Nanobody mutations against a polymerase beta nucleotidyltransferase domain

The target is a polymerase beta nucleotidyltransferase domain-containing protein from Saganbacteria.

Target sequence: MVNPASEKILSDVKVIVLRVILNYLPQKNVFIFLFGSQVSKEEFSASDIDVGLLCDDKVDNSILVKIKDEIAEKVRTLRHIDLIDFNTVNDKLFLESALRRIIIWHETPKSKIYLDNLKKRLGV

Starting nanobody, numbered sequentially along the chain: DVQLVESGGGLVQPGGSLRLSCAASESIFRRSLMAWYRQGPGEQRELVAVIDSDGGTNYADSVKGRFTISRDNAKNMVYLLMSNLRPEDTAVYYCNRPYGSPWGQGTQVTVSS

Co-folded model of the target and the binder:
Amino acid sequence: MVNPASEKILSDVKVIVLRVILNYLPQKNVFIFLFGSQVSKEEFSASDIDVGLLCDDKVDNSILVKIKDEIAEKVRTLRHIDLIDFNTVNDKLFLESALRRIIIWHETPKSKIYLDNLKKRLGV
Amino acid sequence: DVQLVESGGGLVQPGGSLRLSCAASESIFRRSLMAWYRQGPGEQRELVAVIDSDGGTNYADSVKGRFTISRDNAKNMVYLLMSNLRPEDTAVYYCNRPYGSPWGQGTQVTVSS
Repeated sequence: MVNPASEKILSDVKVIVLRVILNYLPQKNVFIFLFGSQVSKEEFSASDIDVGLLCDDKVDNSILVKIKDEIAEKVRTLRHIDLIDFNTVNDKLFLESALRRIIIWHETPKSKIYLDNLKKRLGV
Repeated sequence: DVQLVESGGGLVQPGGSLRLSCAASESIFRRSLMAWYRQGPGEQRELVAVIDSDGGTNYADSVKGRFTISRDNAKNMVYLLMSNLRPEDTAVYYCNRPYGSPWGQGTQVTVSS
């Protein structure tokens, strides 16, 4: 029972987020997913939008900052958008908790395995 | 201003219990994953417990079975119930979103005989 207005906002955010990330990382296989607080339309409309990013290696911090800044500039919503490079995640507990429920926003044939490889490396 | 306020620490004997509290501003608490960390003298801050917005929990092996994380979404509160405390649990305890900033001042837990 997703509120049509909330679905529209999430879809608009997804389009912007994907466009910005892929523009900054045009030759990379990336895996992009929604995690954290989500699911019900009431919860979703009030909660942060937590986005996970995985490439073959860590994204350069200067590029990650530019991506975050451009997303914040272009997304016209009151919701906070958190972008986390999961190659910087070293905590098994955080990974297990974050991955309990995810929605895949973007993947390629090569990048679809990046999350599984991270899970194996951290024993998740 | 975004604030995290930890409380409930103190001096306790081995085998004792303490309940830590964390008051988080609505902007931090906003149905995110919340966590307790600790930092012992000269050590790096380590993650000890995580709780998701639906109440699912996970614990570091060193505290599993002894510590319980919980949250009250209506009050924007996170708690850590610590039982059977050991000297190696001595640390400053912090709450935050995982990989979040800024940090609160923390609350000192000292376990000594």

Every structure here, and every verdict on whether binding rises, falls or holds, is computed rather than measured.

1. Q: The binder's N58, in CDR2, rests against target L93 and hydrogen-bonds to E96. Is the N58G candidate predicted to bind worse than the starting design, our first baseline? A: Yes, worse. The model finds no reliable pose for it. Glycine has no side chain to make either contact and loosens the backbone, which may explain the loss. The baseline stays.

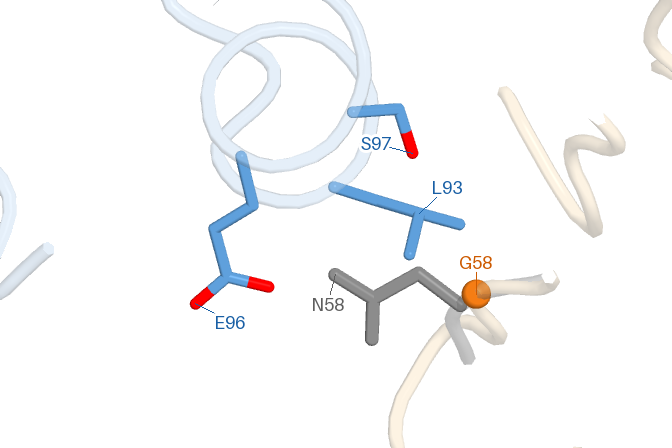
N58G near target L93, E96 and S97, with the old side chain in gray, the new residue in orange and the target's residues in blue. Dashes in these pictures mark polar contacts in a single prediction; the description keeps to bonds found in a majority of the models.

2. Q: In CDR1, the binder's L33 lies against target F94 and A98. Is the L33S candidate expected to keep, gain or lose binding? A: It is likely to lose binding, and no convincing complex emerges. A small, polar serine probably leaves this hydrophobic patch uncovered. The mutation is dropped.

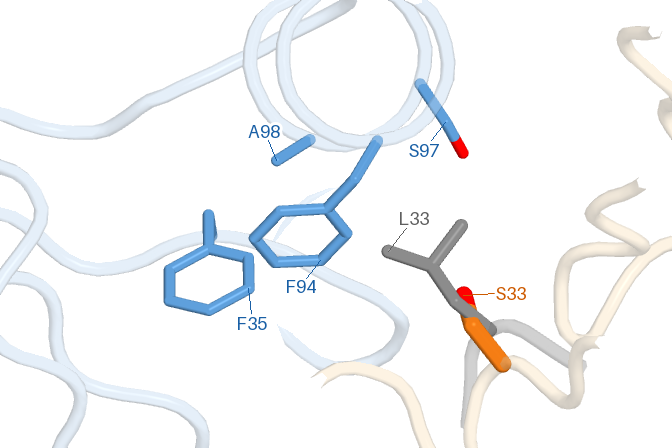
L33S with target F35, F94, S97 and A98.

3. Q: The binder's N58 touches target L93 and E96, while its Y99, in CDR3, packs against V89 and F94 and hydrogen-bonds to D91 and the N90 backbone. What do N58W and Y99D together do to predicted affinity? A: They lower it, leaving the pose uncertain. Tryptophan may be too bulky, and aspartate gives up a ring while bringing negative charge near target D91. Either could be responsible, and neither is kept.

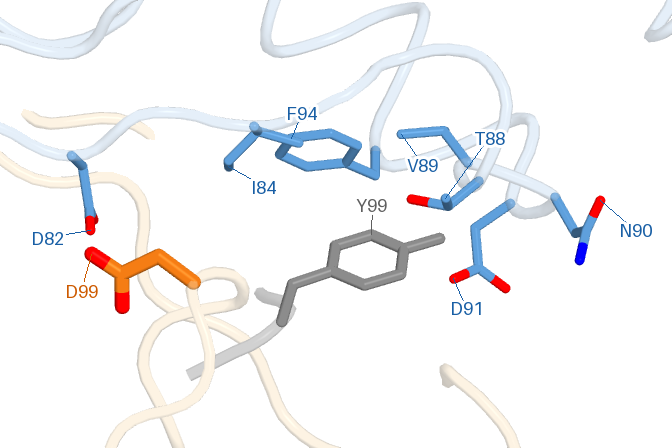
Y99D laid onto the baseline's pose, near target V89, N90, D91 and F94.

4. Q: The binder's L33 contacts target F94 and A98. Might the L33Y candidate be expected to bind more poorly? A: No; it should bind better. Tyrosine keeps those partners and also reaches target F35, G36 and S97, so its broad ring seems to fill the site more fully. Elsewhere, binder D54 gains a hydrogen bond to target S40 and binder N58 one to the L93 backbone, though some packing by binder L47, V50 and Y99 is lost. L33Y joins the baseline.

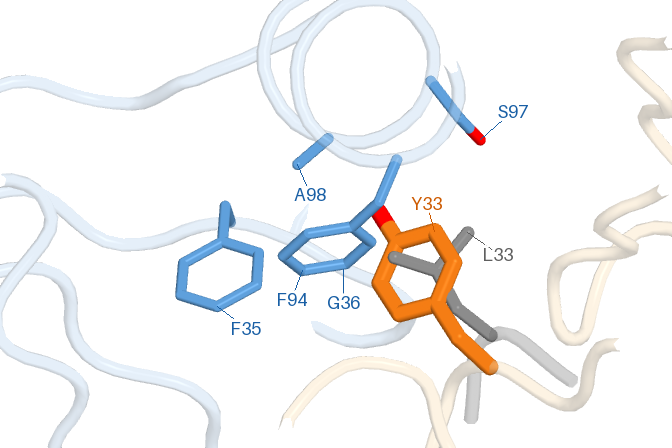
L33Y with target F35, G36, F94, S97 and A98.

5. Q: The binder's S101, in CDR3, makes no lasting contact with the target. Is the S101N candidate predicted to bind worse? A: No, about equally. Asparagine finds no steady partner either, and contacts shift a little around binder N58 and Y99. Exchanging small polar residues away from the target probably matters little. The baseline keeps serine.

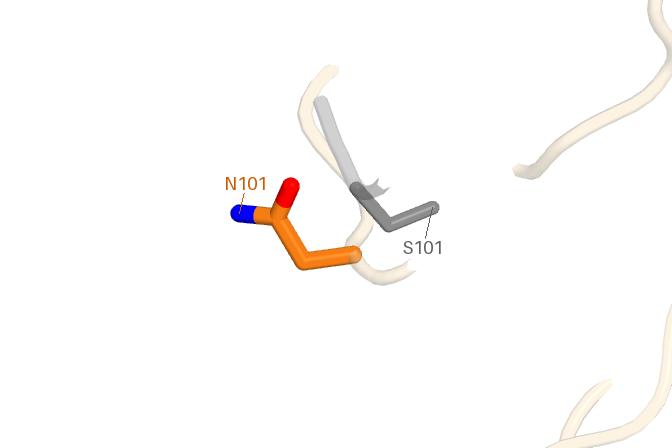
S101N, with no target residue close enough to be drawn.

6. Q: The binder's G56, in CDR2, only grazes target R100. Would you expect the G56R candidate to keep, gain or lose binding? A: It is likely to keep it. The arginine lies against target R100 but brings its positive charge close to both R100 and R101. Added packing and repulsion may roughly cancel. The baseline is unchanged.

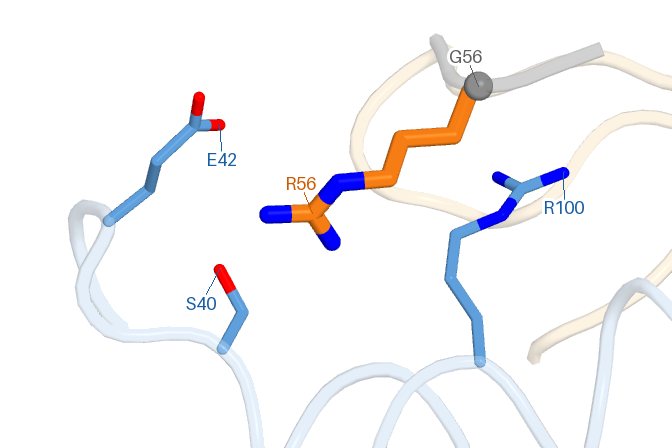
G56R with target S40, E42 and R100.

7. Q: The binder's S32, in CDR1, hydrogen-bonds to target D50. What does S32D do to computed affinity? A: It lowers it. The new carboxylate sits close to target D48, D50 and D82, so a hydrogen-bond donor has become a negative charge facing an acidic cluster. Repulsion is the likely cause, and serine stays.

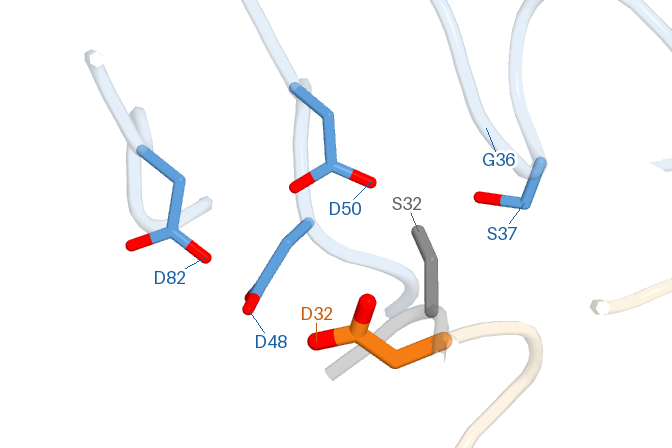
S32D with target G36, S37, D48, D50 and D82.

8. Q: In the current baseline, the binder's R31, in CDR1, forms salt bridges with target D48 and D82. Might the R31G candidate be expected to bind more poorly? A: No; it should bind better. Glycine merely brushes D48, so the contacts do not explain the gain. A salt bridge in a model is evidently no guarantee that a residue helps. R31G is carried forward.

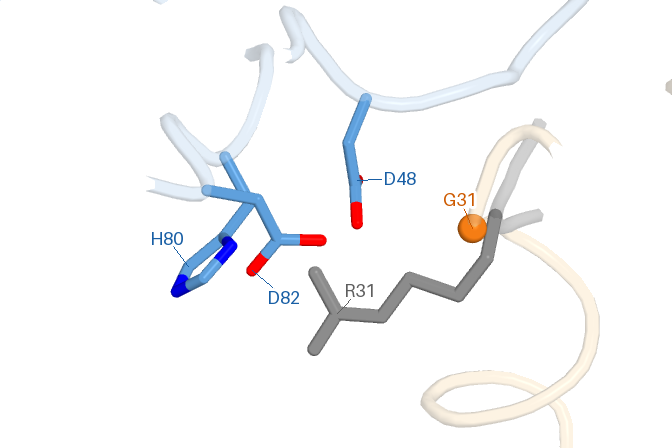
R31G with target D48, H80 and D82.

9. Q: Neither the binder's G56 nor its G100, in CDR3, now touches the target consistently. Is a candidate with both G56R and G100H predicted to bind worse? A: No, better. The arginine leans on target R100, while the histidine has no steady contact in this model. G56R alone was neutral earlier, which hints at a role for the histidine, but the baseline has since changed and G100H is not tested alone. Both mutations enter the baseline.

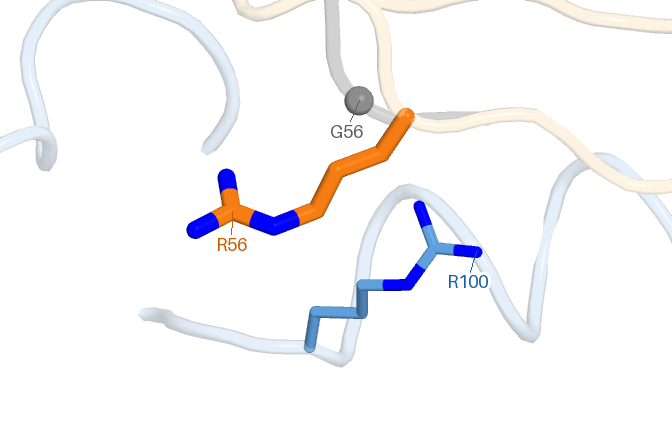
G56R beside target R100.

10. Q: The binder's G31 is only just in touch with target D48. Is the G31W candidate expected to keep, gain or lose binding? A: It is likely to gain binding. Yet tryptophan also does little more than skim D48. Elsewhere, binder Y99 gains packing against target D91, and binder Y33 loses a hydrogen bond to the target's S97 backbone. These changes offer no clear explanation. G31W becomes part of the baseline.

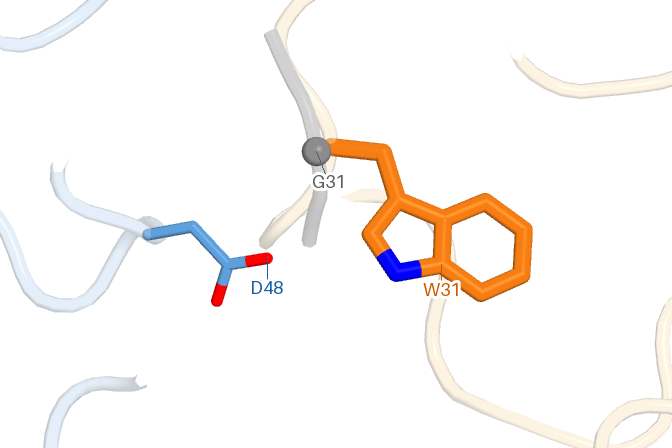
G31W beside target D48.

11. Q: The binder's Y33 lies across target F35, G36, F94, S97 and A98. What does Y33T do to predicted affinity? A: It lowers it sharply. Threonine holds no steady contact, and the pose shifts. Binder W31 and S53 pick up contacts around target S37, but binder R30 loses its backbone hydrogen bond with D48, and binder S32 loses contacts with G36 and the S37 backbone. The tyrosine appears to seat the whole loop, and it stays.

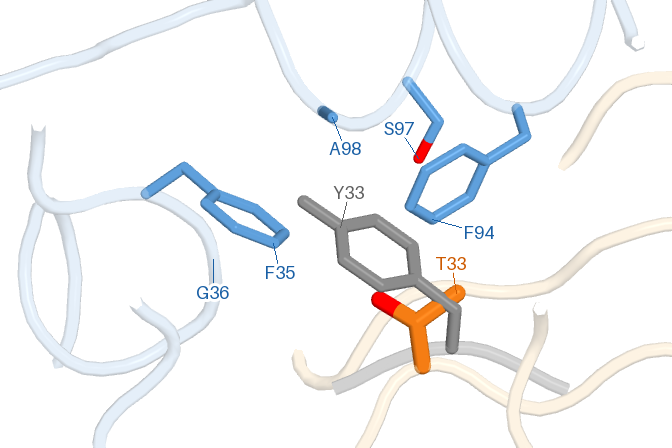
Y33T with target F35, G36, F94, S97 and A98.

12. Q: The binder's V50, in CDR2, sits against target L93. Might the V50R candidate be expected to bind more poorly? A: Yes, much poorer binding is expected, and the model cannot place the binder with confidence. A long, charged side chain probably does not fit where compact valine meets leucine. The baseline keeps V50.

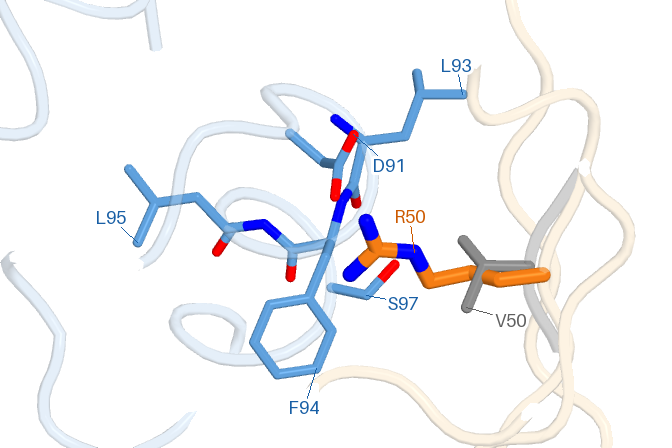
V50R laid onto the baseline's pose, near target D91, L93, F94, L95 and S97.

13. Q: The binder's Y33 covers target F35, G36, F94, S97 and A98. Is the Y33L candidate, which restores the original residue, predicted to bind worse? A: Yes, far worse. Leucine reaches all of these but G36. Binder S32 also loses its packing on G36 and a hydrogen bond to S37, and binder N58 its bond to the L93 backbone. New contacts from binder T57 and H100 do not appear to compensate. Hydrophobicity alone seems insufficient here, so tyrosine remains.

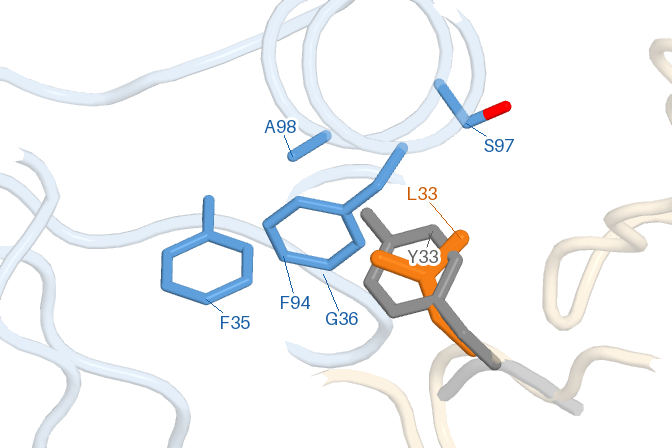
Y33L with target F35, G36, F94, S97 and A98.

14. Q: The binder's N58 hydrogen-bonds to target E96 and the L93 backbone. Its Y99 packs against target V89, D91 and F94 and hydrogen-bonds to N90 and D91. With N58F and Y99L, is the candidate expected to keep, gain or lose binding? A: It is likely to lose binding. Phenylalanine rests on target E96, S97 and R100, and leucine on I84 and F94, but the hydrogen bonds at both positions vanish. Packing probably cannot replace them, though the blame cannot be divided between the mutations. Both are discarded.

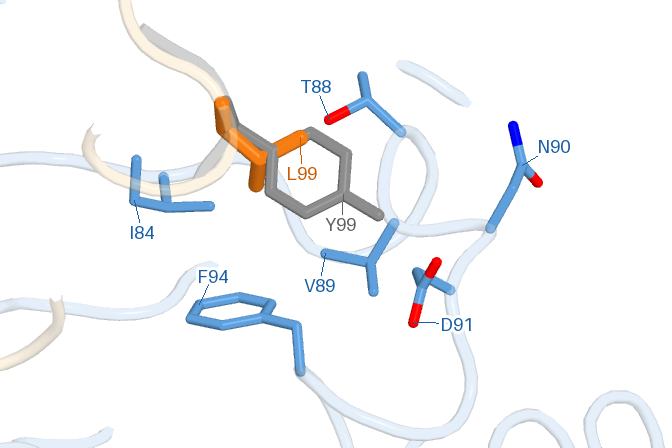
Y99L with target I84, V89, N90, D91 and F94.

15. Q: The ring of binder Y33 meets target F35, G36, F94, S97 and A98. What does Y33D do to modelled affinity? A: It lowers it greatly, and no dependable pose is found. Aspartate is short, and burying its charge against phenylalanines is probably costly. The baseline stands.

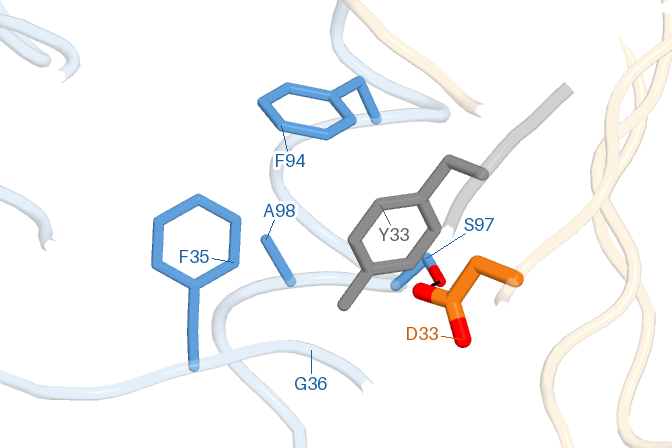
Y33D with target F35, G36, F94, S97 and A98.

16. Q: The binder's F29, in CDR1, brushes target A46 and S47, and its D54, in CDR2, hydrogen-bonds to S40. Might a candidate with F29G and D54G be expected to bind more poorly? A: No; binding should be similar. The glycines at 29 and 54 only graze target S47 and E42, respectively. Both original side chains seem dispensable, unless their effects offset each other. Neither mutation is adopted.

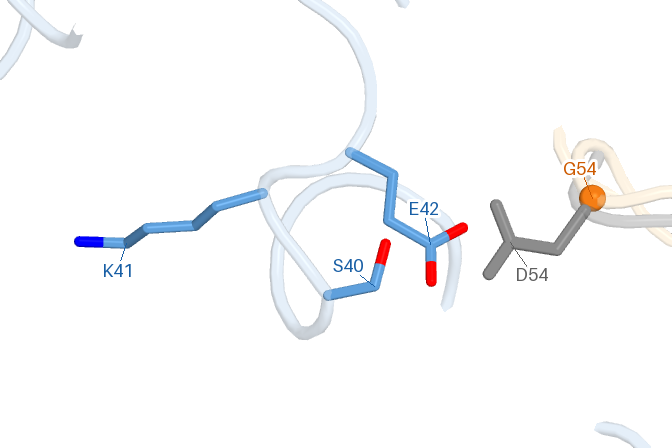
D54G with target S40, K41 and E42.

17. Q: The binder's R97, in CDR3, forms salt bridges with target D48 and D82. Is the R97Y candidate predicted to bind worse? A: Yes, worse. Tyrosine hydrogen-bonds to D82 but cannot pair charges. Binder H100 trades its hydrogen bond to target D82, present in the current baseline, for packing, and binder N58 loses its bond to the L93 backbone. Binder Y37 gains one to D91. The acidic cluster probably favors a positive charge from this position, and R97 stays.

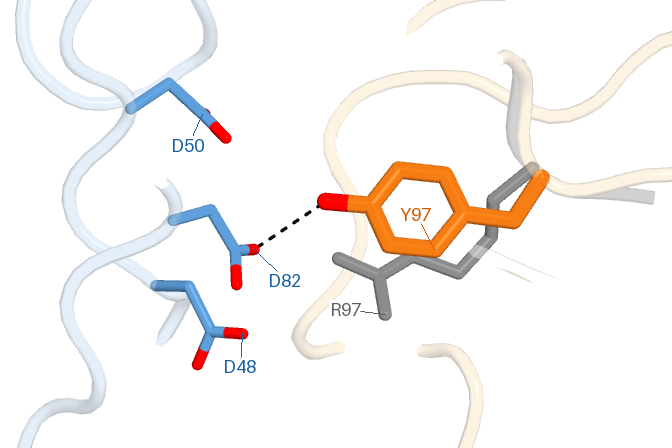
R97Y with target D48, D50 and D82.

18. Q: The binder's R56 rests against target R100, with their like charges close. Would you expect the R56I candidate to keep, gain or lose binding? A: It is likely to keep it. Isoleucine still touches R100, and removing the charge brings no clear benefit. With glycine and arginine also comparable earlier, this position looks tolerant. The baseline keeps R56.

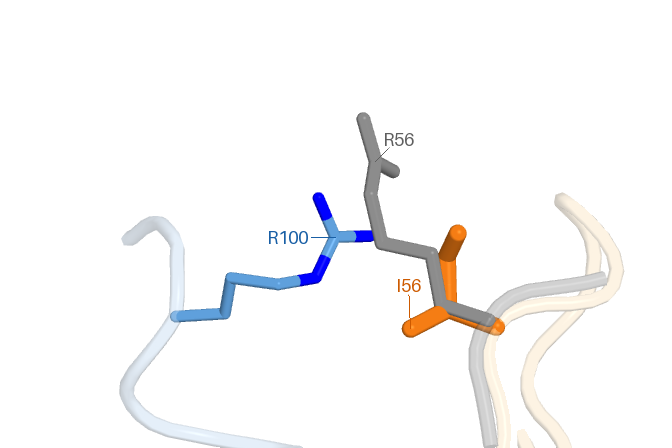
R56I beside target R100.

19. Q: The binder's W31 skims target D48, while its S32 packs against G36 and hydrogen-bonds to S37 and D50. What do W31G and S32G together do to predicted affinity? A: They lower it substantially. Neither glycine keeps a steady contact, although binder Y33 gains a hydrogen bond to the target's S97 backbone and binder R97 a salt bridge with D50. Glycine at 31 trailed tryptophan by less in candidate 10, so losing the serine probably adds to the damage, perhaps by leaving CDR1 too flexible. The baseline is retained.

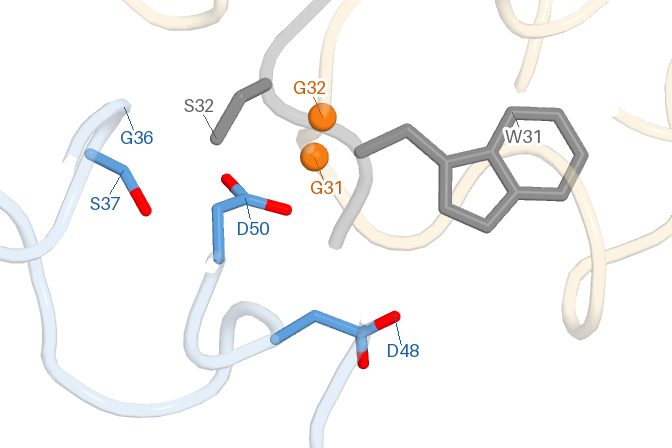
W31G and S32G with target G36, S37, D48 and D50.

The best design overall is candidate 10, which differs from the start by R31W, L33Y, G56R and G100H. It is predicted to bind far better than the starting nanobody, with a confidently modelled interface.

Final sequence: DVQLVESGGGLVQPGGSLRLSCAASESIFRWSYMAWYRQGPGEQRELVAVIDSDGRTNYADSVKGRFTISRDNAKNMVYLLMSNLRPEDTAVYYCNRPYHSPWGQGTQVTVSS

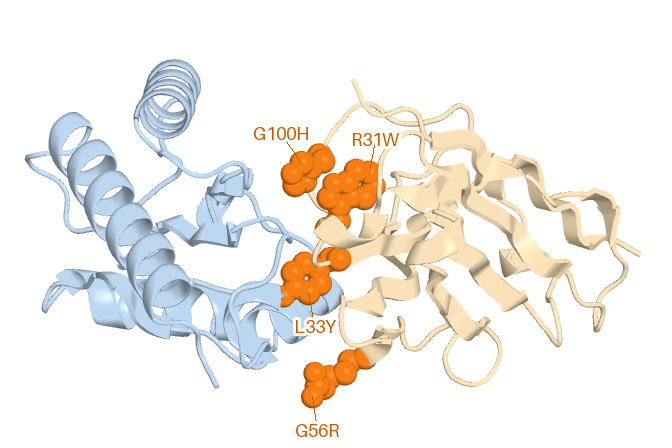
The whole final complex, with the target in pale blue, the binder in pale orange and the side chains that differ from the start as orange spheres.

Above all, the predictions favor tyrosine at binder position 33, spread over target F35, G36, F94, S97 and A98. Leucine, serine, threonine and aspartate all fare worse. Along target V89 to E96, they favor compact, hydrophobic V50 and side chains that both pack and hydrogen-bond, namely binder N58 and Y99, although Y99 was only changed together with N58.

At the target's acidic D48, D50 and D82, the models favor a positive charge at binder 97 and a small hydrogen-bond donor at 32. Binder R30 and H100 also contact this cluster, and binder D52 pairs with target R100, but none of these is tested alone. Positive charge does not help everywhere: binder position 31 prefers tryptophan to glycine and glycine to arginine, for unclear reasons. Binder positions 56 and 101, and probably 29 and 54, allow more freedom.

The predictions advise against a negative charge at binder 32, a long charged residue at 50, a smaller side chain at 33, glycine at 58 or at 31 and 32 together, and trading the hydrogen bonds of 58 and 99 for hydrophobic packing alone.